Client: The target is an SseB protein N-terminal domain-containing protein from Janthinobacterium: MTATPVLTPLKSAFQQSRAENNIELILPELLAAQLHVVIGGQSEQIDLFLVPSPNPERRCVTVAEDPAFLAGIAFPNIPVTGAQLLASIPAEIEVVILHGDGANYLTREQLAWFRRMLAPAA

The starting design is a 67-residue minibinder: MEKKPSEMSDEELREAALEYLIMSEKEVAEFAYDYAINGKEPERYPLSPDSDNGKMYRVLADALRNQ

In silico complex, binder last:
């Protein structure tokens, strides 16, 4: 039926990162999360479906932990892990996460920083 | 003038990543629901079917279709 918004570990990590001014609190919960990603259709080639981000000179994909929060979007979605998402979207593309009762946003700089944090130390 | 993440040192990138934390969940939602839900100014970004990412997305999409 209608999904009820809940405070998930990922949503809580965003709140804590704002409270502590520490973006790195998000990464563990992002990697572990299942995110449904809006795509441009289920043709033989899968396209990411992009819209303007909160920085309108940039583009973002739209995702949600619960596909019910994407129900108003006319395009399909597929589940990926946050780790798969982070590895798969282009460097200039940003992420918007819908929670039902709010949304969160990851900039290209935040995503790039996360990718650097995950890189082997050498 | 917008410096790309690939051009930033680790210190510059970490600082840039922190600067955007000021948007509240409500502010993000007020912007994002209009564009995401209504699909304004949409763009498709094809994932090459020969790439690892394109293959992964295809497998995941096919699995969903077959349930």

What does the site look like?

Consultant: It is broad. The binder's first helix lies against target E109, A112 and W113, and its second runs from target A103 toward P52. A short binder strand pairs with target L48 and L50, and the third helix sits near target I46, I78 and S88. These structures, and every rise, fall or tie we discuss, are computed rather than measured.

Client: With the starting design as the baseline, what does Y35H do?

Consultant: Computed binding stays about level. In the second helix, histidine rests on target V51 and P52 as tyrosine does, suggesting that either ring serves. The baseline changes only when a trial improves on it, so tyrosine stays.

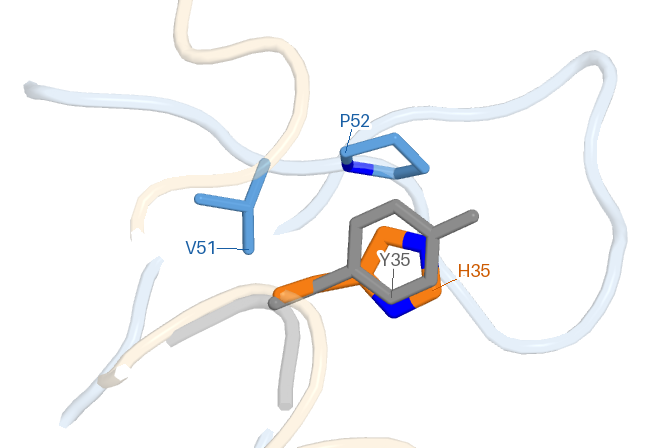
Y35H beside target V51 and P52, with the old side chain gray, the new one orange and target residues blue. Dashes in these pictures mark polar contacts in a single prediction; only those that persist from model to model count as bonds in the text.

Client: What about P5G+M23Y+L47F?

Consultant: Computed binding goes down with these three loop swaps. Glycine gives up proline's packing against target R108, E109 and A112, while tyrosine keeps methionine's contacts. Phenylalanine touches more of the target but loses the backbone hydrogen bond to its I46. Either loss could be responsible.

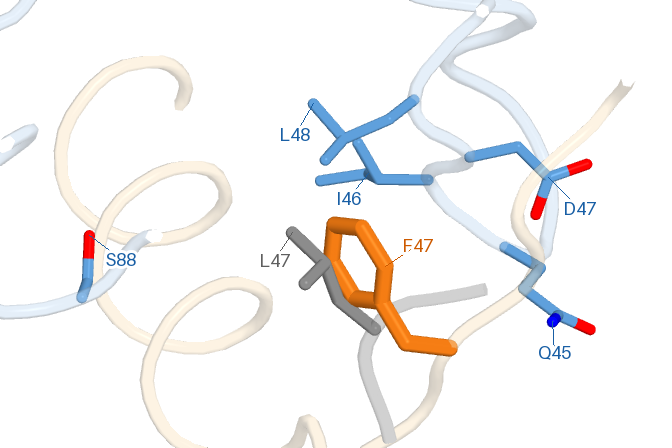
L47F near target I46, D47 and L48.

Client: And D10E+A17L+R44I?

Consultant: Computed binding goes down sharply, and no reliable pose emerges. In the baseline, binder D10 and R44 form salt bridges with target R116 and D47, and binder A17 fits against target Q110 and W113. Disturbed charge pairs or crowding by leucine are plausible causes, but cannot be separated.

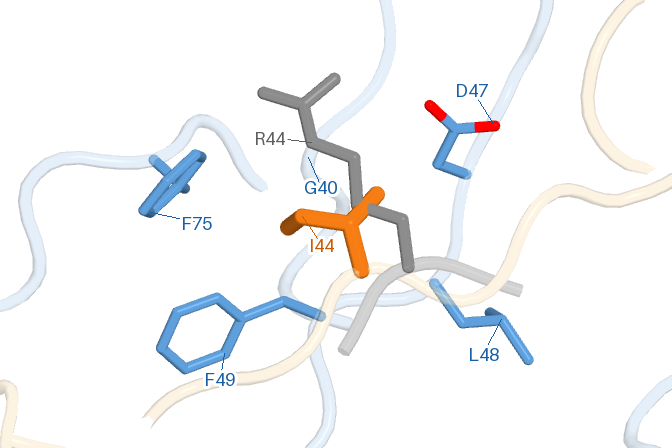
R44I with target G40, D47 and F49.

Client: How does Y20F fare?

Consultant: Computed binding hardly moves. Without its hydroxyl, this loop ring shifts from target T107 to S17 and I23, so the hydroxyl appears dispensable.

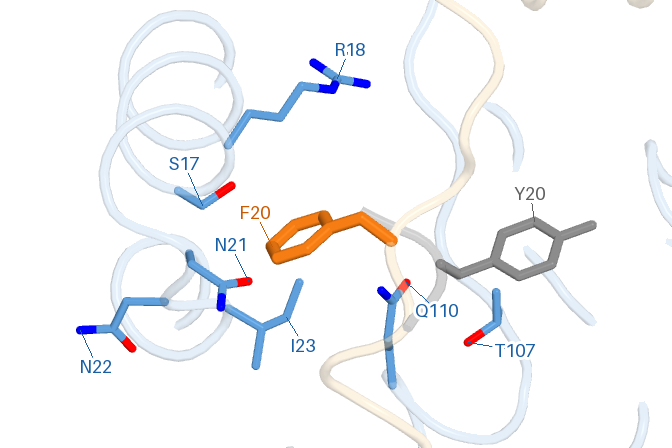
Y20F among target S17, I23 and T107.

Client: What happens with A16K?

Consultant: There is no real change in computed binding. This first-helix position touches target E109 before and after, and lysine forms no salt bridge despite the opposite charge.

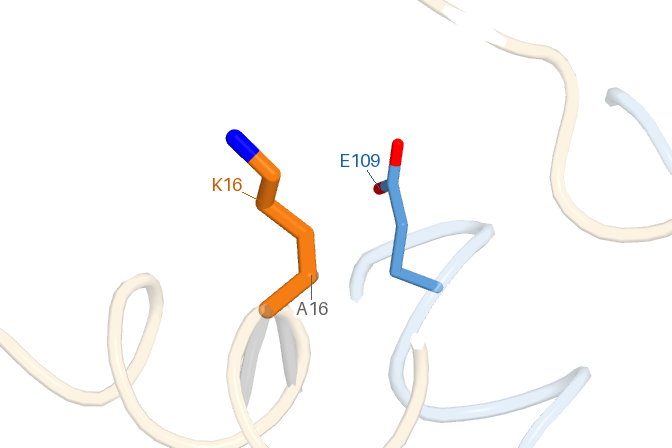
A16K beside target E109.

Client: And V28L?

Consultant: Computed binding holds steady. In the second helix, leucine keeps target A103 and Y105 and trades N104 for P54. Binder E25 loses its salt bridge to target K11, so the extra bulk seems to rearrange contacts without net benefit.

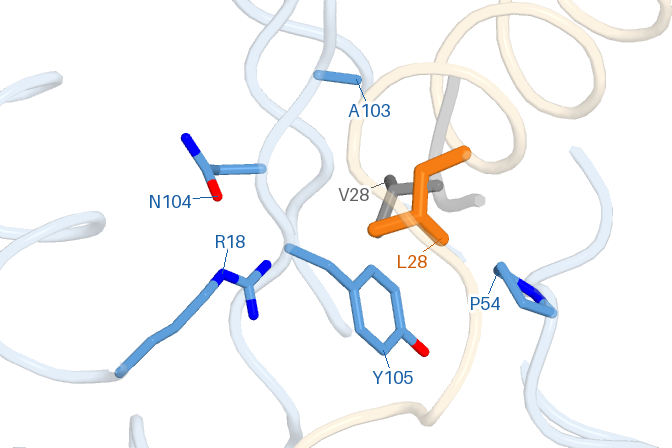
V28L near target P54, A103, N104 and Y105.

Client: What does Y20F+I37K+L64A give?

Consultant: About the same computed binding. Phenylalanine again moves to target I23. Lysine abandons the second helix's contacts with target G72 and I73, and alanine in the third helix only grazes target I78. Gains elsewhere, including binder A61 against target I78, may compensate.

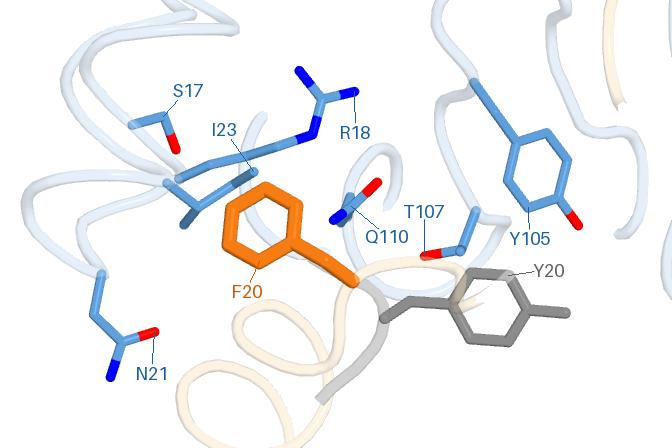
Y20F with target I23 and T107.

Client: How about L13R+E25N+A61Q?

Consultant: Computed binding goes down a long way, leaving no trustworthy pose. In the baseline, binder L13 nestles against target A112 and W113, and binder A61 makes little contact. Binder E25 forms salt bridges with target K11 and R18 and hydrogen bonds with target A103 and N104. Removing that charge could be costly, as could placing arginine near target R116, but no swap is isolated.

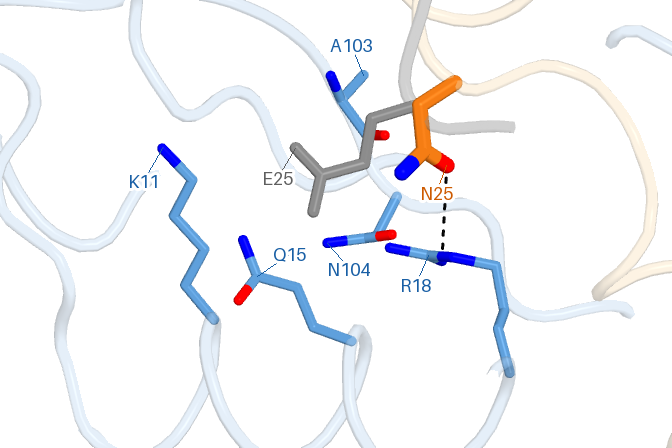
E25N among target K11, R18, A103 and N104.

Client: What does M56L do?

Consultant: Computed binding goes up, and this becomes the baseline. In the third helix, methionine touches target Q84, whereas leucine meets target L48 and S88. The branched hydrophobic side chain may seat the helix better: binder K55 and V59 gain contacts, although binder Y57 loses some.

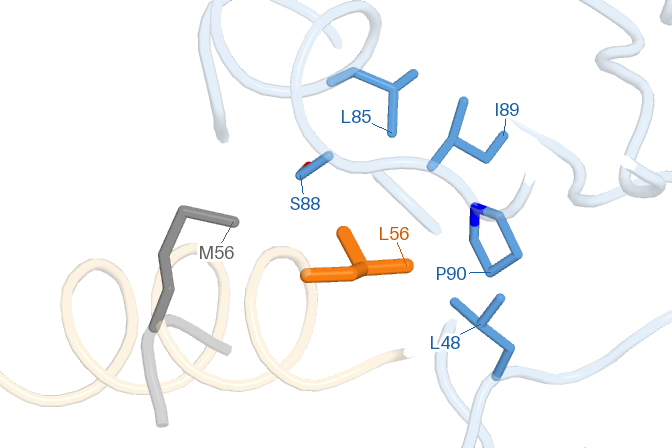
M56L near target L48 and S88, with the old binder laid onto the new pose.

Client: And L60I on that baseline?

Consultant: Computed binding goes down. Leucine in the third helix lies against target I46 and I78, while isoleucine only brushes target P79, V80 and Q84. Binder L56 also loses target L48, suggesting that branching nearer the backbone shifts the helix in this design.

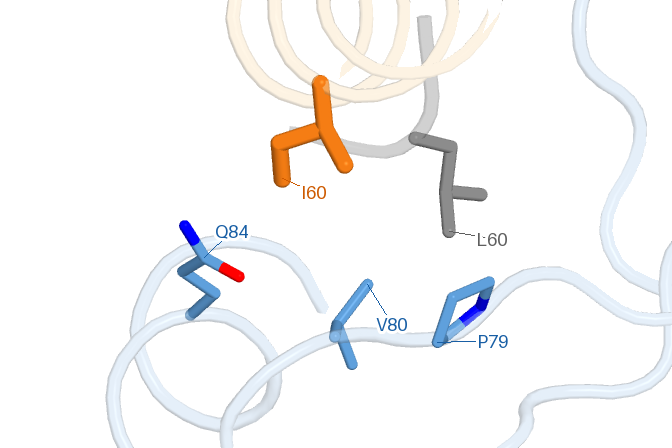
L60I near target P79, V80 and Q84, with the old binder laid onto the new pose.

Client: What about L60F?

Consultant: Here computed binding goes down too. Phenylalanine keeps target I46 and I78 and adds V37, I39, L48 and V80. The contacts do not explain the drop, though the ring may be a strained fit.

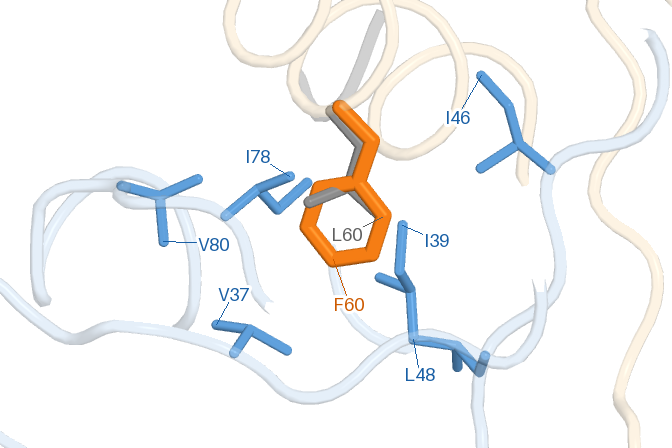
L60F among target V37, I39, I46, L48, I78 and V80.

Client: How does Y35E fare?

Consultant: It sends computed binding down. Glutamate still touches target V51 and P52. Since histidine is tolerated there, this nonpolar patch probably prefers a ring to a negative charge.

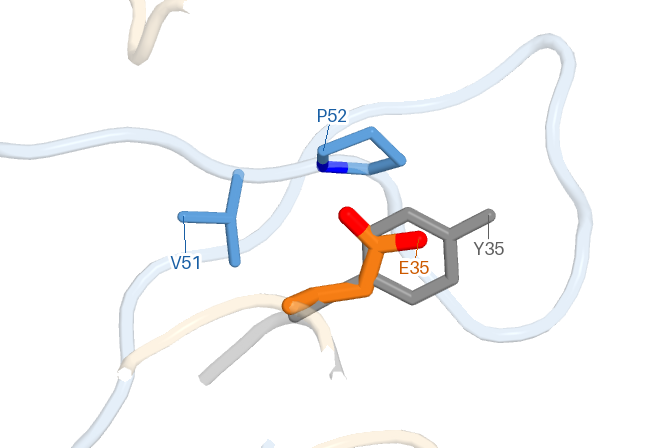
Y35E beside target V51 and P52.

Client: And S24T+F31M+P46E?

Consultant: Computed binding goes down. Binder positions 24, in a loop, and 46, in the strand, make only faint contact either way. In the second helix, phenylalanine covers target P52, S53 and P54, but methionine reaches only P54. Losing the ring is a plausible cause, though it is not tested alone.

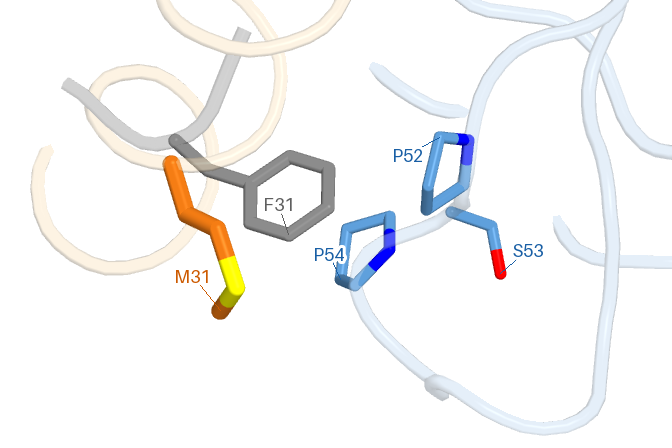
F31M against target P52, S53 and P54.

Client: What comes of A29G+N38K+L60I?

Consultant: Computed binding goes up, and all three swaps enter the baseline. In the second helix, glycine loosens the contact with target G102, and position 38 has no stable partner before or after. Isoleucine now keeps target I46 and I78 and adds I39, while binder A63 and L64 gain contacts on that patch. Because L60I alone lowers computed binding, one or both companions appear to matter, perhaps by letting the helices settle differently.

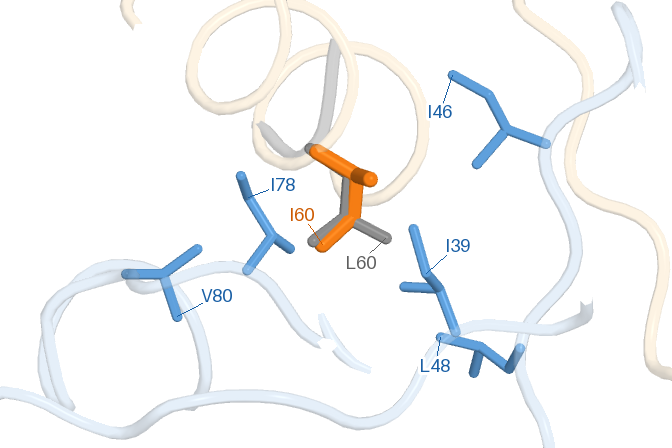
L60I among target I39, I46 and I78.

Client: What does P42I do?

Consultant: Computed binding goes down. Just before the binder's strand, isoleucine keeps target F49 and adds F75, but binder Y45 loses target E92 and I93. Proline's rigidity may help position the strand.

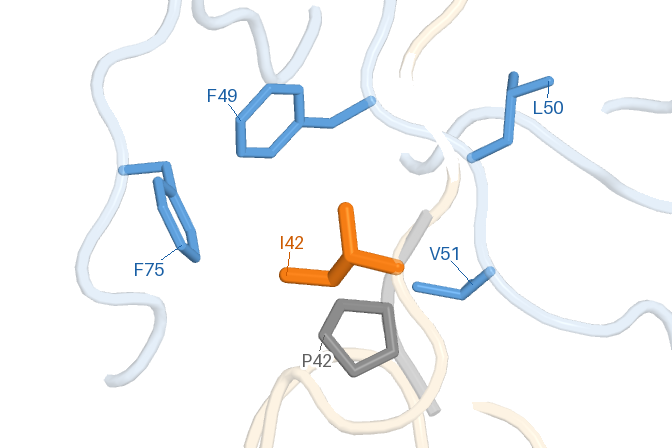
P42I near target F49 and F75.

Client: And Y20M?

Consultant: Computed binding goes down steeply. The side chain moves from target T107 to I23, and binder L21 and Y45 lose contacts. Phenylalanine makes a similar move without penalty on the starting design, so the aromatic ring may be what counts.

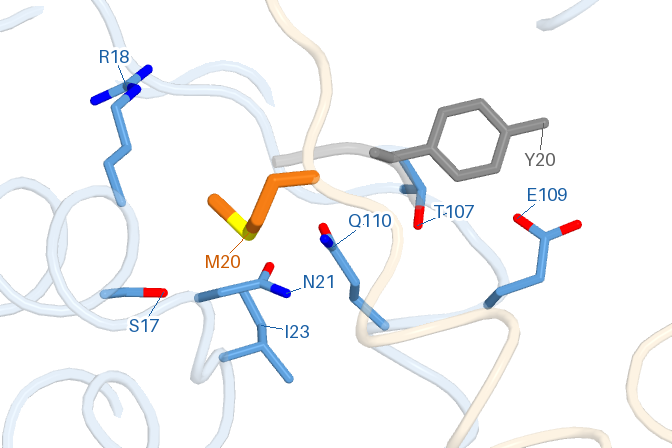
Y20M with target N21, I23 and T107.

Client: How about P5V+A32F+P46V?

Consultant: Computed binding goes up, making this the baseline. Alanine 32 in the second helix scarcely reaches the target, whereas phenylalanine contacts its V51, S53, P54, C60, V96 and Y105. Valine 5 keeps target R108 but shifts toward A91 and E92, and valine 46 settles against target Q45. Filling a largely hydrophobic hollow with the ring is an attractive explanation, but the gain belongs to the three together.

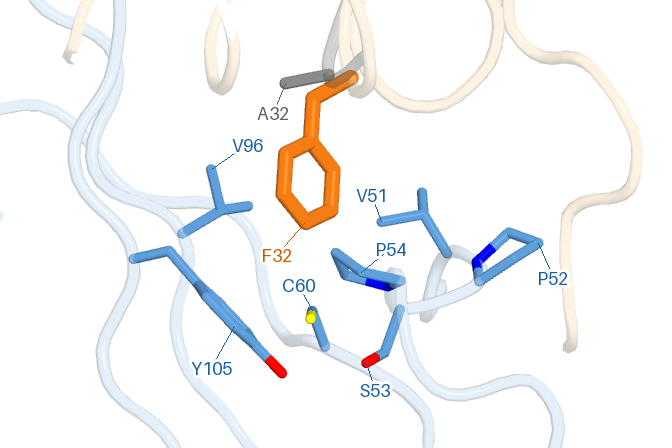
A32F among target V51, P54, C60, V96 and Y105.

Client: What about V5T+L13N+Y45E?

Consultant: Computed binding goes down. Threonine leaves target A91 and E92 for the helix around target A112, and asparagine adds hydrogen bonds where leucine offers hydrophobic packing. In the strand, glutamate keeps the backbone pairing and gains a salt bridge to target R59, but loses packing on target L48, P90 and I93. The new polar contacts may not repay the lost nonpolar ones.

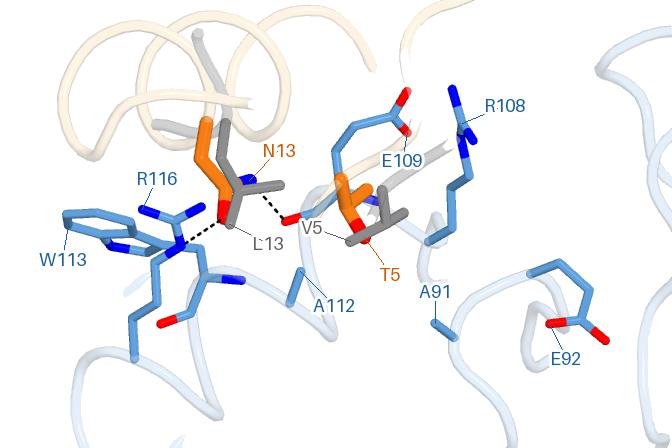
V5T and L13N near target A91, E92, A112, W113 and R116.

Client: Which design comes out best overall?

Consultant: The one carrying P5V+A29G+A32F+N38K+P46V+M56L+L60I: MEKKVSEMSDEELREAALEYLIMSEKEVGEFFYDYAIKGKEPERYVLSPDSDNGKLYRVIADALRNQ

Its computed binding is far above the starting design's, and its interface is predicted with confidence.

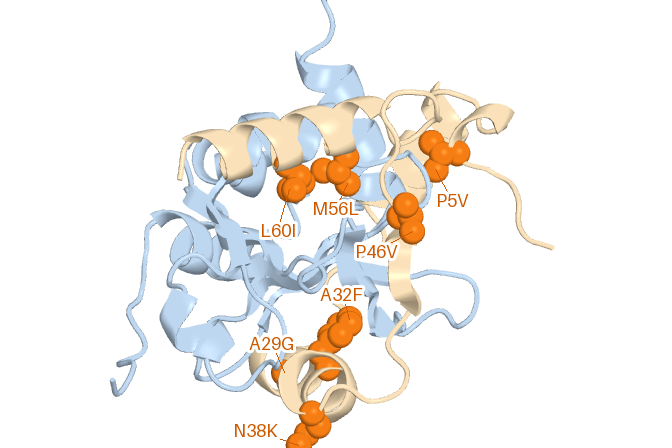
The whole final complex, with the target pale blue, the binder pale orange and side chains that differ from the start as orange spheres.

Client: So what does this target want from a binder?

Consultant: The predictions favor well-fitted hydrophobic packing around a paired strand. In the binder's third helix, that means leucine at 56, the only gain traced to a single swap, and isoleucine at 60 when accompanied by G29 and K38. They favor rings at binder positions 20 and 35 and, judging from combined swaps, at 31, 32 and 45. Those at 31, 32 and 35 cover the target's stretch from V51 to P54.

The best design also keeps hydrophobic L13 and small A17 against the target helix bearing E109, and backbone pairing through binder positions 43, 45 and 47. Its charges are matched: binder D10 to target R116, binder E25 to target K11 and R18, and binder R44 to target D47. None of these is tested alone.

The predictions disfavor methionine at binder position 20, glutamate at 35, isoleucine at 42 and phenylalanine at 60, along with the combinations that make position 13 polar or remove the charge at 25 or 44. Extra contacts alone do not ensure higher computed binding, and a swap that lowers it in isolation can belong to a combination that raises it.